Redesigning a nanobody against a ketosteroid isomerase-like enzyme

The target was a ketosteroid isomerase-like enzyme from Actinomycetota: MSDTALATEAAVHHAHEAYLDAINSNDVARFLATVTDDIVFLPPNSEPITGKGAVGPWVAAYFEAVQTVWSKTTVELVVADGLAYEWYRYQVVDSPRDGGEPTTDKGNGVNIYRPDADGAWSVWRDIWSAAS

The starting nanobody, numbered sequentially along the chain, was: QVQLVESGGGLVQAGGSLRLSCAASGRTLSIQAMGWFRQAPGKEREFVAAIMWVFRIPYYADSVKGRFTISRDNAKNTVYLQMNSLKPEDTAVYYCAAILGIESLKEEEYYDYWGQGTQVTVSS

This is the structural model for those sequences.
Amino acid sequence: MSDTALATEAAVHHAHEAYLDAINSNDVARFLATVTDDIVFLPPNSEPITGKGAVGPWVAAYFEAVQTVWSKTTVELVVADGLAYEWYRYQVVDSPRDGGEPTTDKGNGVNIYRPDADGAWSVWRDIWSAAS
Amino acid sequence: QVQLVESGGGLVQAGGSLRLSCAASGRTLSIQAMGWFRQAPGKEREFVAAIMWVFRIPYYADSVKGRFTISRDNAKNTVYLQMNSLKPEDTAVYYCAAILGIESLKEEEYYDYWGQGTQVTVSS
Repeated sequence: MSDTALATEAAVHHAHEAYLDAINSNDVARFLATVTDDIVFLPPNSEPITGKGAVGPWVAAYFEAVQTVWSKTTVELVVADGLAYEWYRYQVVDSPRDGGEPTTDKGNGVNIYRPDADGAWSVWRDIWSAAS
Repeated sequence: QVQLVESGGGLVQAGGSLRLSCAASGRTLSIQAMGWFRQAPGKEREFVAAIMWVFRIPYYADSVKGRFTISRDNAKNTVYLQMNSLKPEDTAVYYCAAILGIESLKEEEYYDYWGQGTQVTVSS
């Protein structure tokens, strides 16, 4: 693998970590900084949620209701032609901010990343399904 | 478009329980959250509870925390409100409502579709 290919994979792993850290900060502005302007969420049993204008308030409602903690394990990562594909497994613990019992969930997802003009990679698509 | 039908209201003694149901039909994949509001005689309609569709994350008004539980059944496109330890102050018409694009879960002006309402009466 060339030095450029190794550097590109490292940049995508950095984007994965930045995205996960932003989610776990429960901070909407940090979260939105890790996705592209034309982000699309493809959640289970839902129509797509398209663009930062829709994704932001949707995520803000989520962070308002719970303190969420996600763990993700990369199962597969492939970088080609200005895109990166990542299959991940996740586990999430959601702790209601009103003091209710925490809940857990787990599943699989796919992130697609794209580079911006400055060479930083951001999440372009996030697609997931619950295992339970 | 989305249609919402509430059921399960009625008369109950203080300390008792009721379970409200709200069945959604139509373009239900467009729903991002569903909630319950209530209106007592002579009062403004107020937020009770909501649940985010994808994450099934509940959200409650302070006055009902610990007594009411909102939940959903994916197979039936139905949201439930389990109301325990009912008080006379809970007497109201209860309305089911749905949001297609979340801006706020607590504010009724952001809810796009509404049911007809179901009466809950709690006697002393």

All structures and binding outcomes here were predicted by computer rather than measured.

The first design changed Ser104 to Thr in the binder's CDR3 and ranked far worse than its parent, the starting nanobody. Neither residue made steady contact with the target. Binder Ile102 lost its packing against target Ala61, but the contacts did not explain so large a drop.

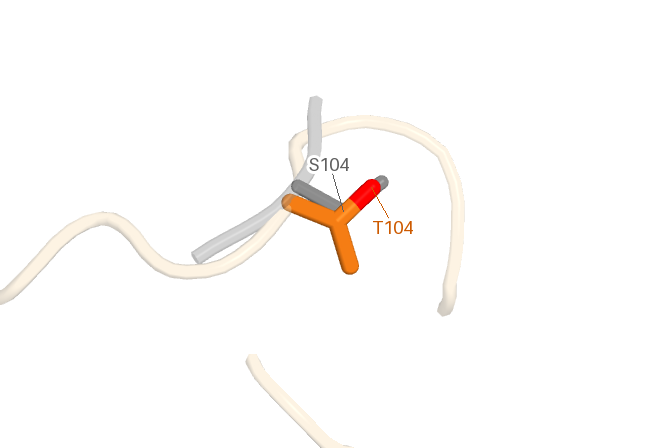
Binder Ser104 to Thr, with the old side chain gray and the new one orange; target residues, blue in close-ups, are too distant to appear. These views use one predicted model apiece and draw its polar contacts as dashes; the text goes by what most predictions agree on, which may be fewer bonds.

With Phe55 to Leu and Ile57 to Pro in CDR2, plus Lys106 to Arg in CDR3, the modelled interface deteriorated sharply. In the parent, Phe55 had nestled among the target's aromatic Trp58, Tyr62, Trp70 and Trp128, and Ile57 against target Tyr62, Ala65, Val66 and Asp94. The new binder could not be placed reliably, and no single replacement could be blamed.

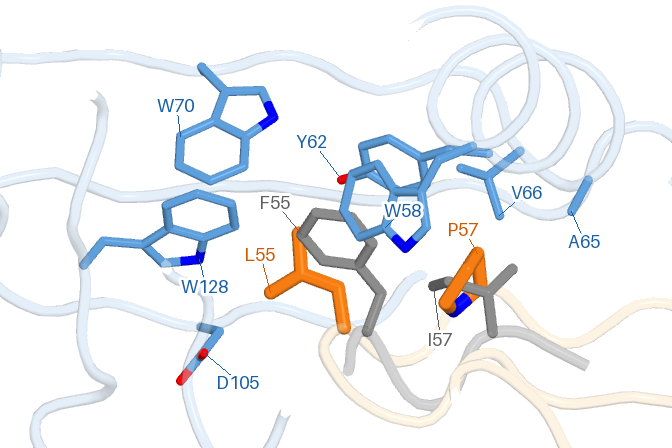
Binder Phe55 to Leu and Ile57 to Pro, with target Trp58, Tyr62, Ala65, Val66, Trp70 and Trp128.

Changing Tyr59 to Ser in CDR2 left the ranking about level, and the parent was retained. The tyrosine had rested on target Glu64 and Ala65, whereas serine only grazed target Ala65 and Asp98. The ring's packing therefore seemed dispensable.

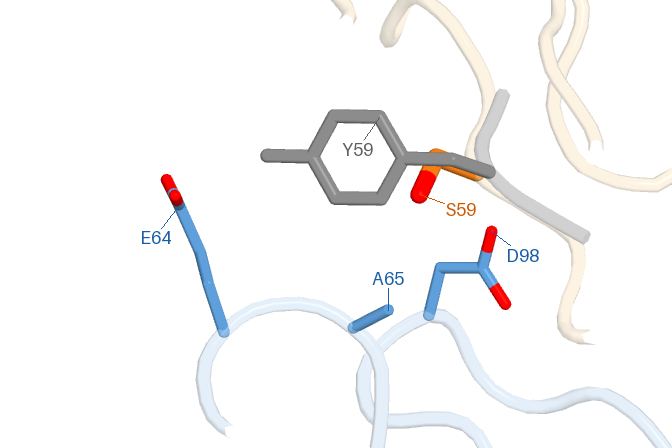
Binder Tyr59 to Ser, with target Glu64, Ala65 and Asp98.

On its own, binder Ile57 to Pro ranked far worse. No dependable bound arrangement emerged. Proline offers less hydrophobic reach than isoleucine and restricts the backbone, either of which may have unsettled CDR2 in this parent.

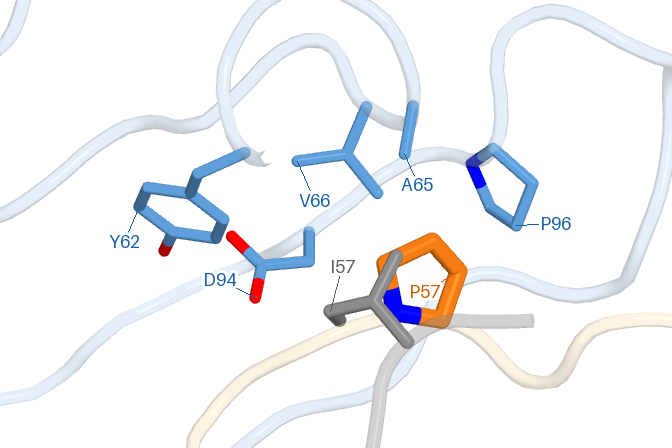
Binder Ile57 to Pro, with target Tyr62, Ala65, Val66 and Asp94.

The next design combined Arg27 to Lys in CDR1 with Ile102 to Ser and Leu105 to Tyr in CDR3, and ranked far worse. Its placement was uncertain. Binder Ile102 had covered target Trp58 and Ala61, a nonpolar patch that serine might suit poorly, although the other replacements could also have mattered.

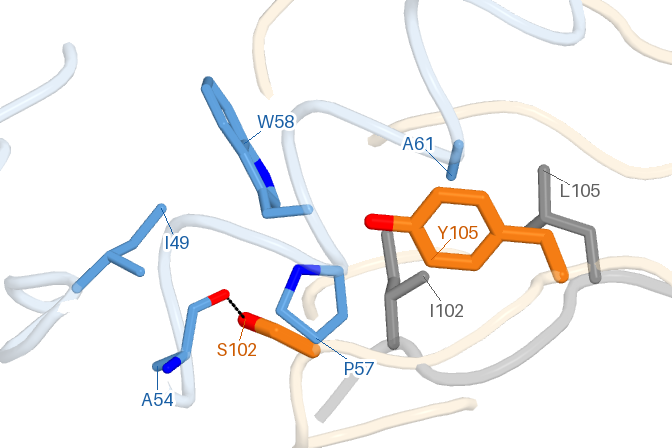
Binder Ile102 to Ser and Leu105 to Tyr, with target Pro57, Trp58 and Ala61.

Binder Phe55 to Gly, Ile57 to Pro and Glu103 to Ile together ranked far worse, with no trustworthy complex. Glycine removed the side chain that had reached the target's aromatic cluster, but the proline alone had already been enough for such a fall.

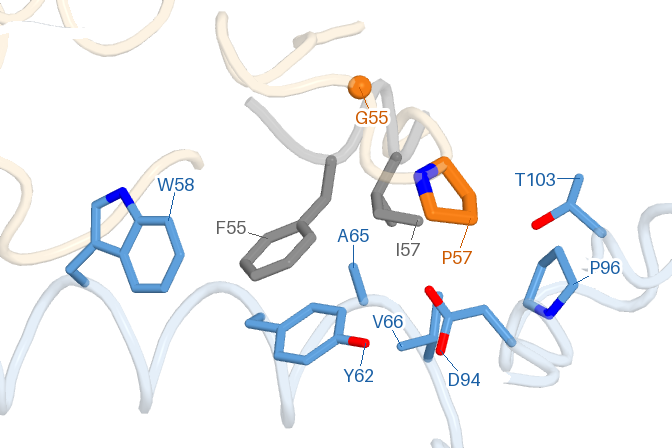
Binder Phe55 to Gly and Ile57 to Pro, with target Trp58, Tyr62, Ala65 and Val66.

After Pro58 to Lys in CDR2, the modelled interface deteriorated. The proline had only brushed target Ala65, and lysine found no steady partner, while binder Ile102 came away from target Ala61. An indirect effect on loop shape was plausible.

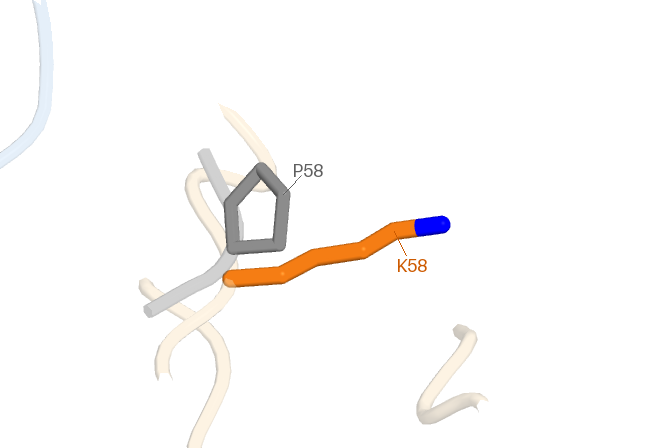
Binder Pro58 to Lys, with no target residue near enough to draw.

Val54 to Ile, also in CDR2, ranked worse. Isoleucine kept valine's contacts with target Pro43, Pro44 and Trp58 and added Ser46, while target Ala61 exchanged binder Ile102 for Tyr59 as a partner. The extra methyl group may have nudged the binder out of a snug fit.

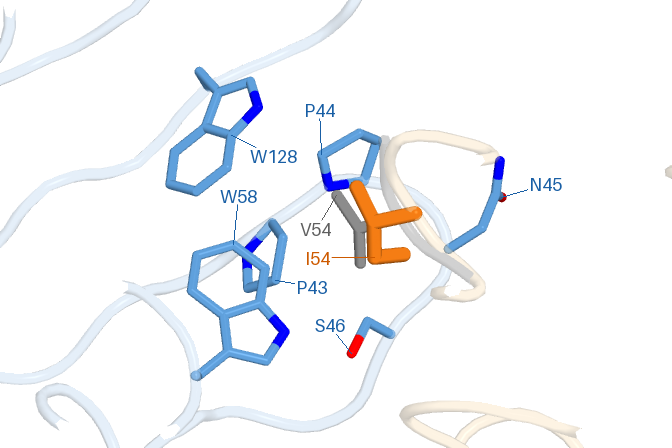
Binder Val54 to Ile, with target Pro43, Pro44, Ser46 and Trp58.

A design carrying Ile57 to Leu, Tyr59 to His and Leu105 to Tyr ranked far worse. All three binder positions had faced the target's helical stretch from Ala61 to Ala65. Altered shapes there may have spoiled the fit, but the complex was too uncertain to show how.

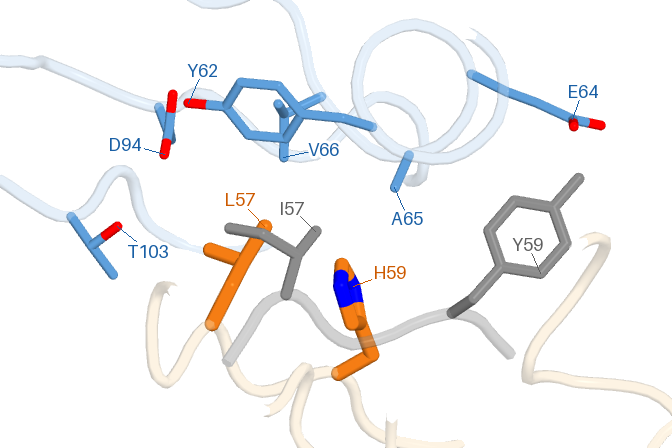
Binder Ile57 to Leu and Tyr59 to His, with target Tyr62, Glu64, Ala65 and Val66.

Ser30 to Arg in CDR1 made little difference to the ranking and was not kept. Serine's hydrogen bond to target Glu47 gave way to simple packing, with no salt bridge despite the opposite charges. Binder Ile102 again left target Ala61, suggesting that this loss need not be costly.

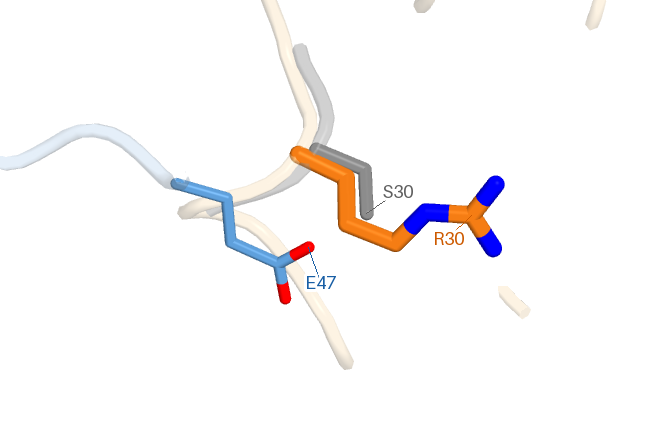
Binder Ser30 to Arg, with target Glu47.

With binder Trp53 to Tyr, Ile102 to Glu and Leu105 to Ile, the modelled interface deteriorated greatly. No reliable placement was found. A carboxylate facing target Trp58 and Ala61 would be expensive to bury, though this design did not test that idea separately.

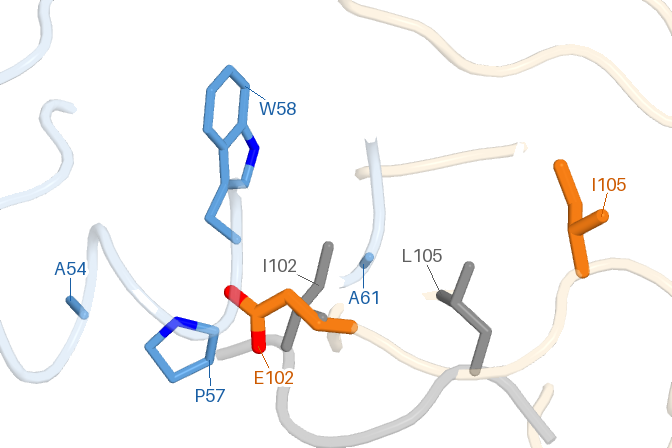
Binder Ile102 to Glu and Leu105 to Ile, with target Ala54, Pro57, Trp58 and Ala61.

Combining Leu29 to Ile and Ser30 to Ile in CDR1 with Phe55 to Leu gave a design that ranked worse. Target Glu47 kept its backbone hydrogen bond with binder position 29 but lost the bond from position 30. Leucine at 55 reached target Trp58 and Tyr62 but not Trp70 or Trp128, and binder Gln32 and Val54 withdrew from target Trp58. Any of these losses might have contributed.

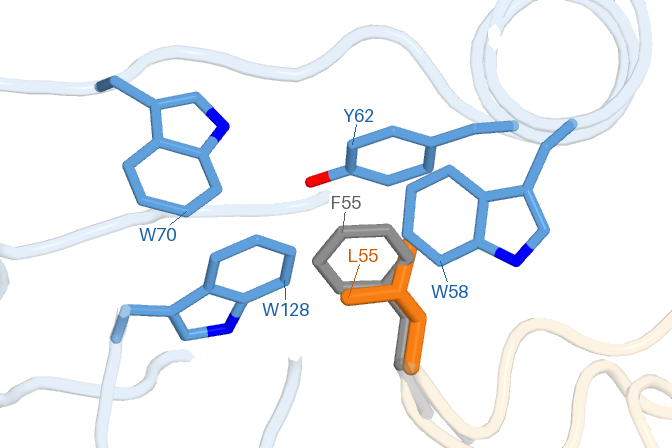
Binder Phe55 to Leu, with target Trp58, Tyr62, Trp70 and Trp128.

Binder Phe55 to Met, Tyr59 to Ser and Ile102 to Tyr ranked far worse as a set. Methionine kept the aromatic contacts except target Trp128, and the new tyrosine spread over target Ala54, Pro57 and Trp58. Binder Met52 lost its packing on that Trp58, and binder Gln32 switched from packing to hydrogen bonding with it. The bulky tyrosine may have disturbed this neighbourhood.

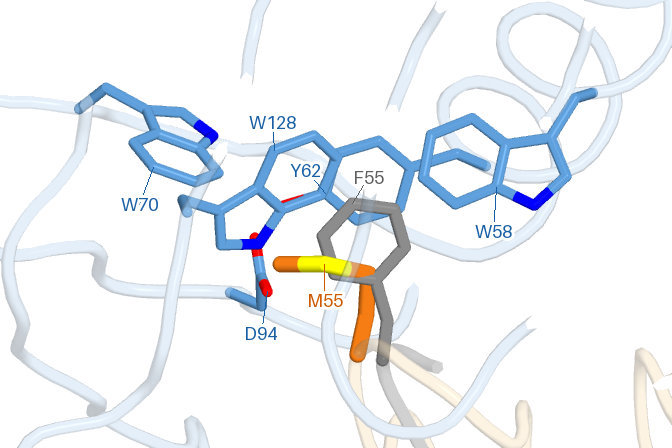
Binder Phe55 to Met, with target Trp58, Tyr62, Trp70 and Trp128.

When the starting nanobody received Phe55 to Leu, Pro58 to Lys and Lys106 to Arg, the modelled interface improved, and this design became the parent. The contacts did not explain why. Binder Leu55 retained only target Trp58 and Tyr62, binder Lys58 had no steady partner, and binder Arg106 just reached target Glu64, which its predecessor had not. Each replacement had appeared in a poorer design, so the combination seemed to matter.

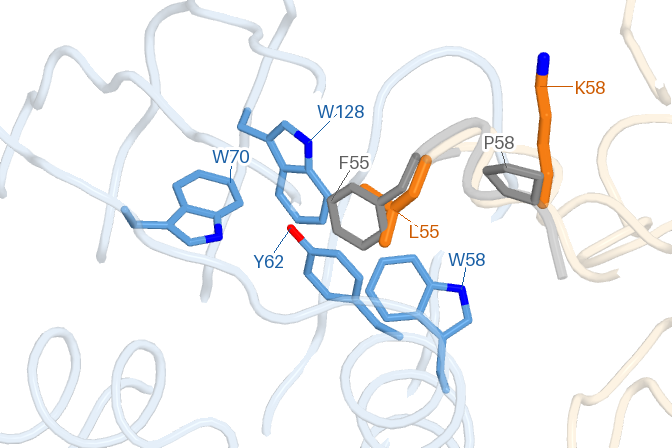
Binder Phe55 to Leu and Pro58 to Lys, with target Trp58, Tyr62, Trp70 and Trp128.

On this parent, Ile57 to Pro ranked better and was carried forward. Proline lay against target Tyr62 and Ala65, where isoleucine had met Tyr62 and Val66. Binder Leu55 shifted from target Trp58 to Trp70, binder Val54 left target Pro44, and binder Arg106 formed a salt bridge with target Glu64. This sequence differed from the poorly ranked second design only by Pro58 to Lys. Proline at 57 may therefore have suited the loop only when it was not followed by another proline.

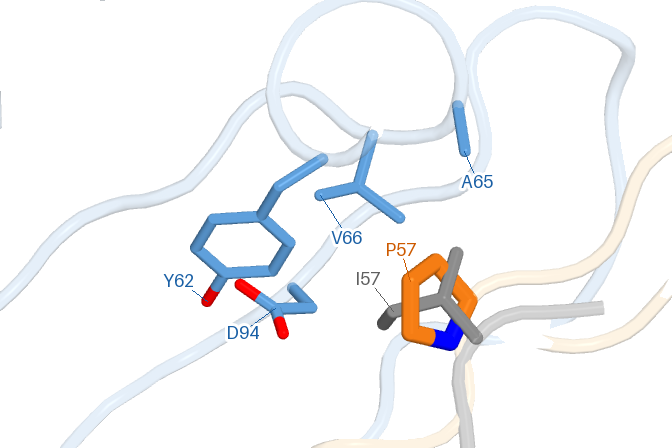
Binder Ile57 to Pro, with target Tyr62, Ala65, Val66 and Asp94.

In CDR3, Leu100 to Val, Glu103 to Ile and Ser104 to Thr together ranked far worse and were dropped. Binder Ile103 settled on target Trp58 and binder Ile102 on target Ala54 and Pro57, but binder Met52 lost target Tyr62. Positions 100 and 104 still made no steady contact. The threonine was a reasonable suspect, having been harmful alone in the starting nanobody.

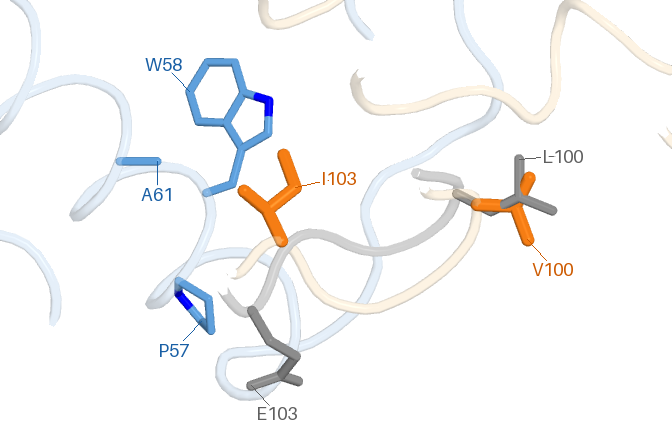
Binder Leu100 to Val and Glu103 to Ile, with target Pro57, Trp58 and Ala61.

With binder Leu100 to Val, Gly101 to Glu and Glu103 to Ile, the modelled interface improved, and all three were kept. Val100 had no steady target contact, Glu101 skimmed target Ala54, and Ile103 touched target Pro57 as lightly as glutamate had. These contacts left the gain unexplained. The contrast with the preceding design could reflect keeping Ser104, adding Glu101, or both.

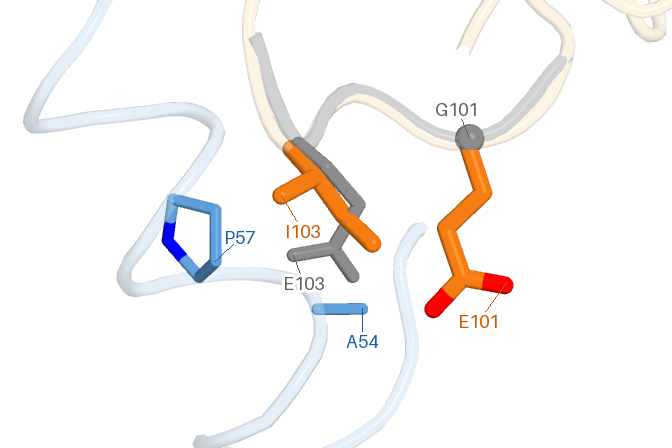
Binder Gly101 to Glu and Glu103 to Ile, with target Ala54 and Pro57.

This design was the best overall, ranking far better than the start, with a confidently predicted interface. It carried Phe55 to Leu, Ile57 to Pro, Pro58 to Lys, Leu100 to Val, Gly101 to Glu, Glu103 to Ile and Lys106 to Arg.

Its sequence was: QVQLVESGGGLVQAGGSLRLSCAASGRTLSIQAMGWFRQAPGKEREFVAAIMWVLRPKYYADSVKGRFTISRDNAKNTVYLQMNSLKPEDTAVYYCAAIVEIISLREEEYYDYWGQGTQVTVSS

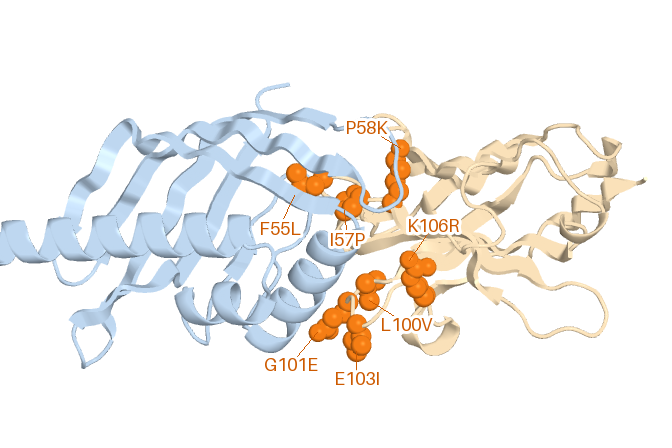
The final complex, with the target pale blue, the binder pale orange and the replaced side chains as orange spheres.

Against this target, the predictions favored a hydrophobic CDR2 covering the aromatic cluster and adjoining helix. In the best binder, Met52 lay on target Trp58, Ala61 and Tyr62; Val54 on target Pro43 and Trp58; Leu55 on target Tyr62 and Trp70; and Pro57 on target Tyr62 and Ala65. Binder Tyr59 added packing and a hydrogen bond to the backbone of target Ala61, although serine had been tolerated there earlier.

Around that core, the favored design paired positive side chains with the target's glutamates, forming salt bridges from binder Arg27 to target Glu47 and from binder Arg106 to target Glu64. Binder Leu29 held a backbone hydrogen bond to target Glu47, and the framework's Lys65 rested against target Asp98.

The predictions disfavored isoleucine at binder position 54, threonine at 104 and consecutive prolines at 57 and 58. Every design replacing binder Ile102 also ranked far worse, though none changed it alone. Leu55, Pro57 and Lys58 were favored as a group alongside Arg106, so their predicted benefit should not be assumed to transfer one residue at a time.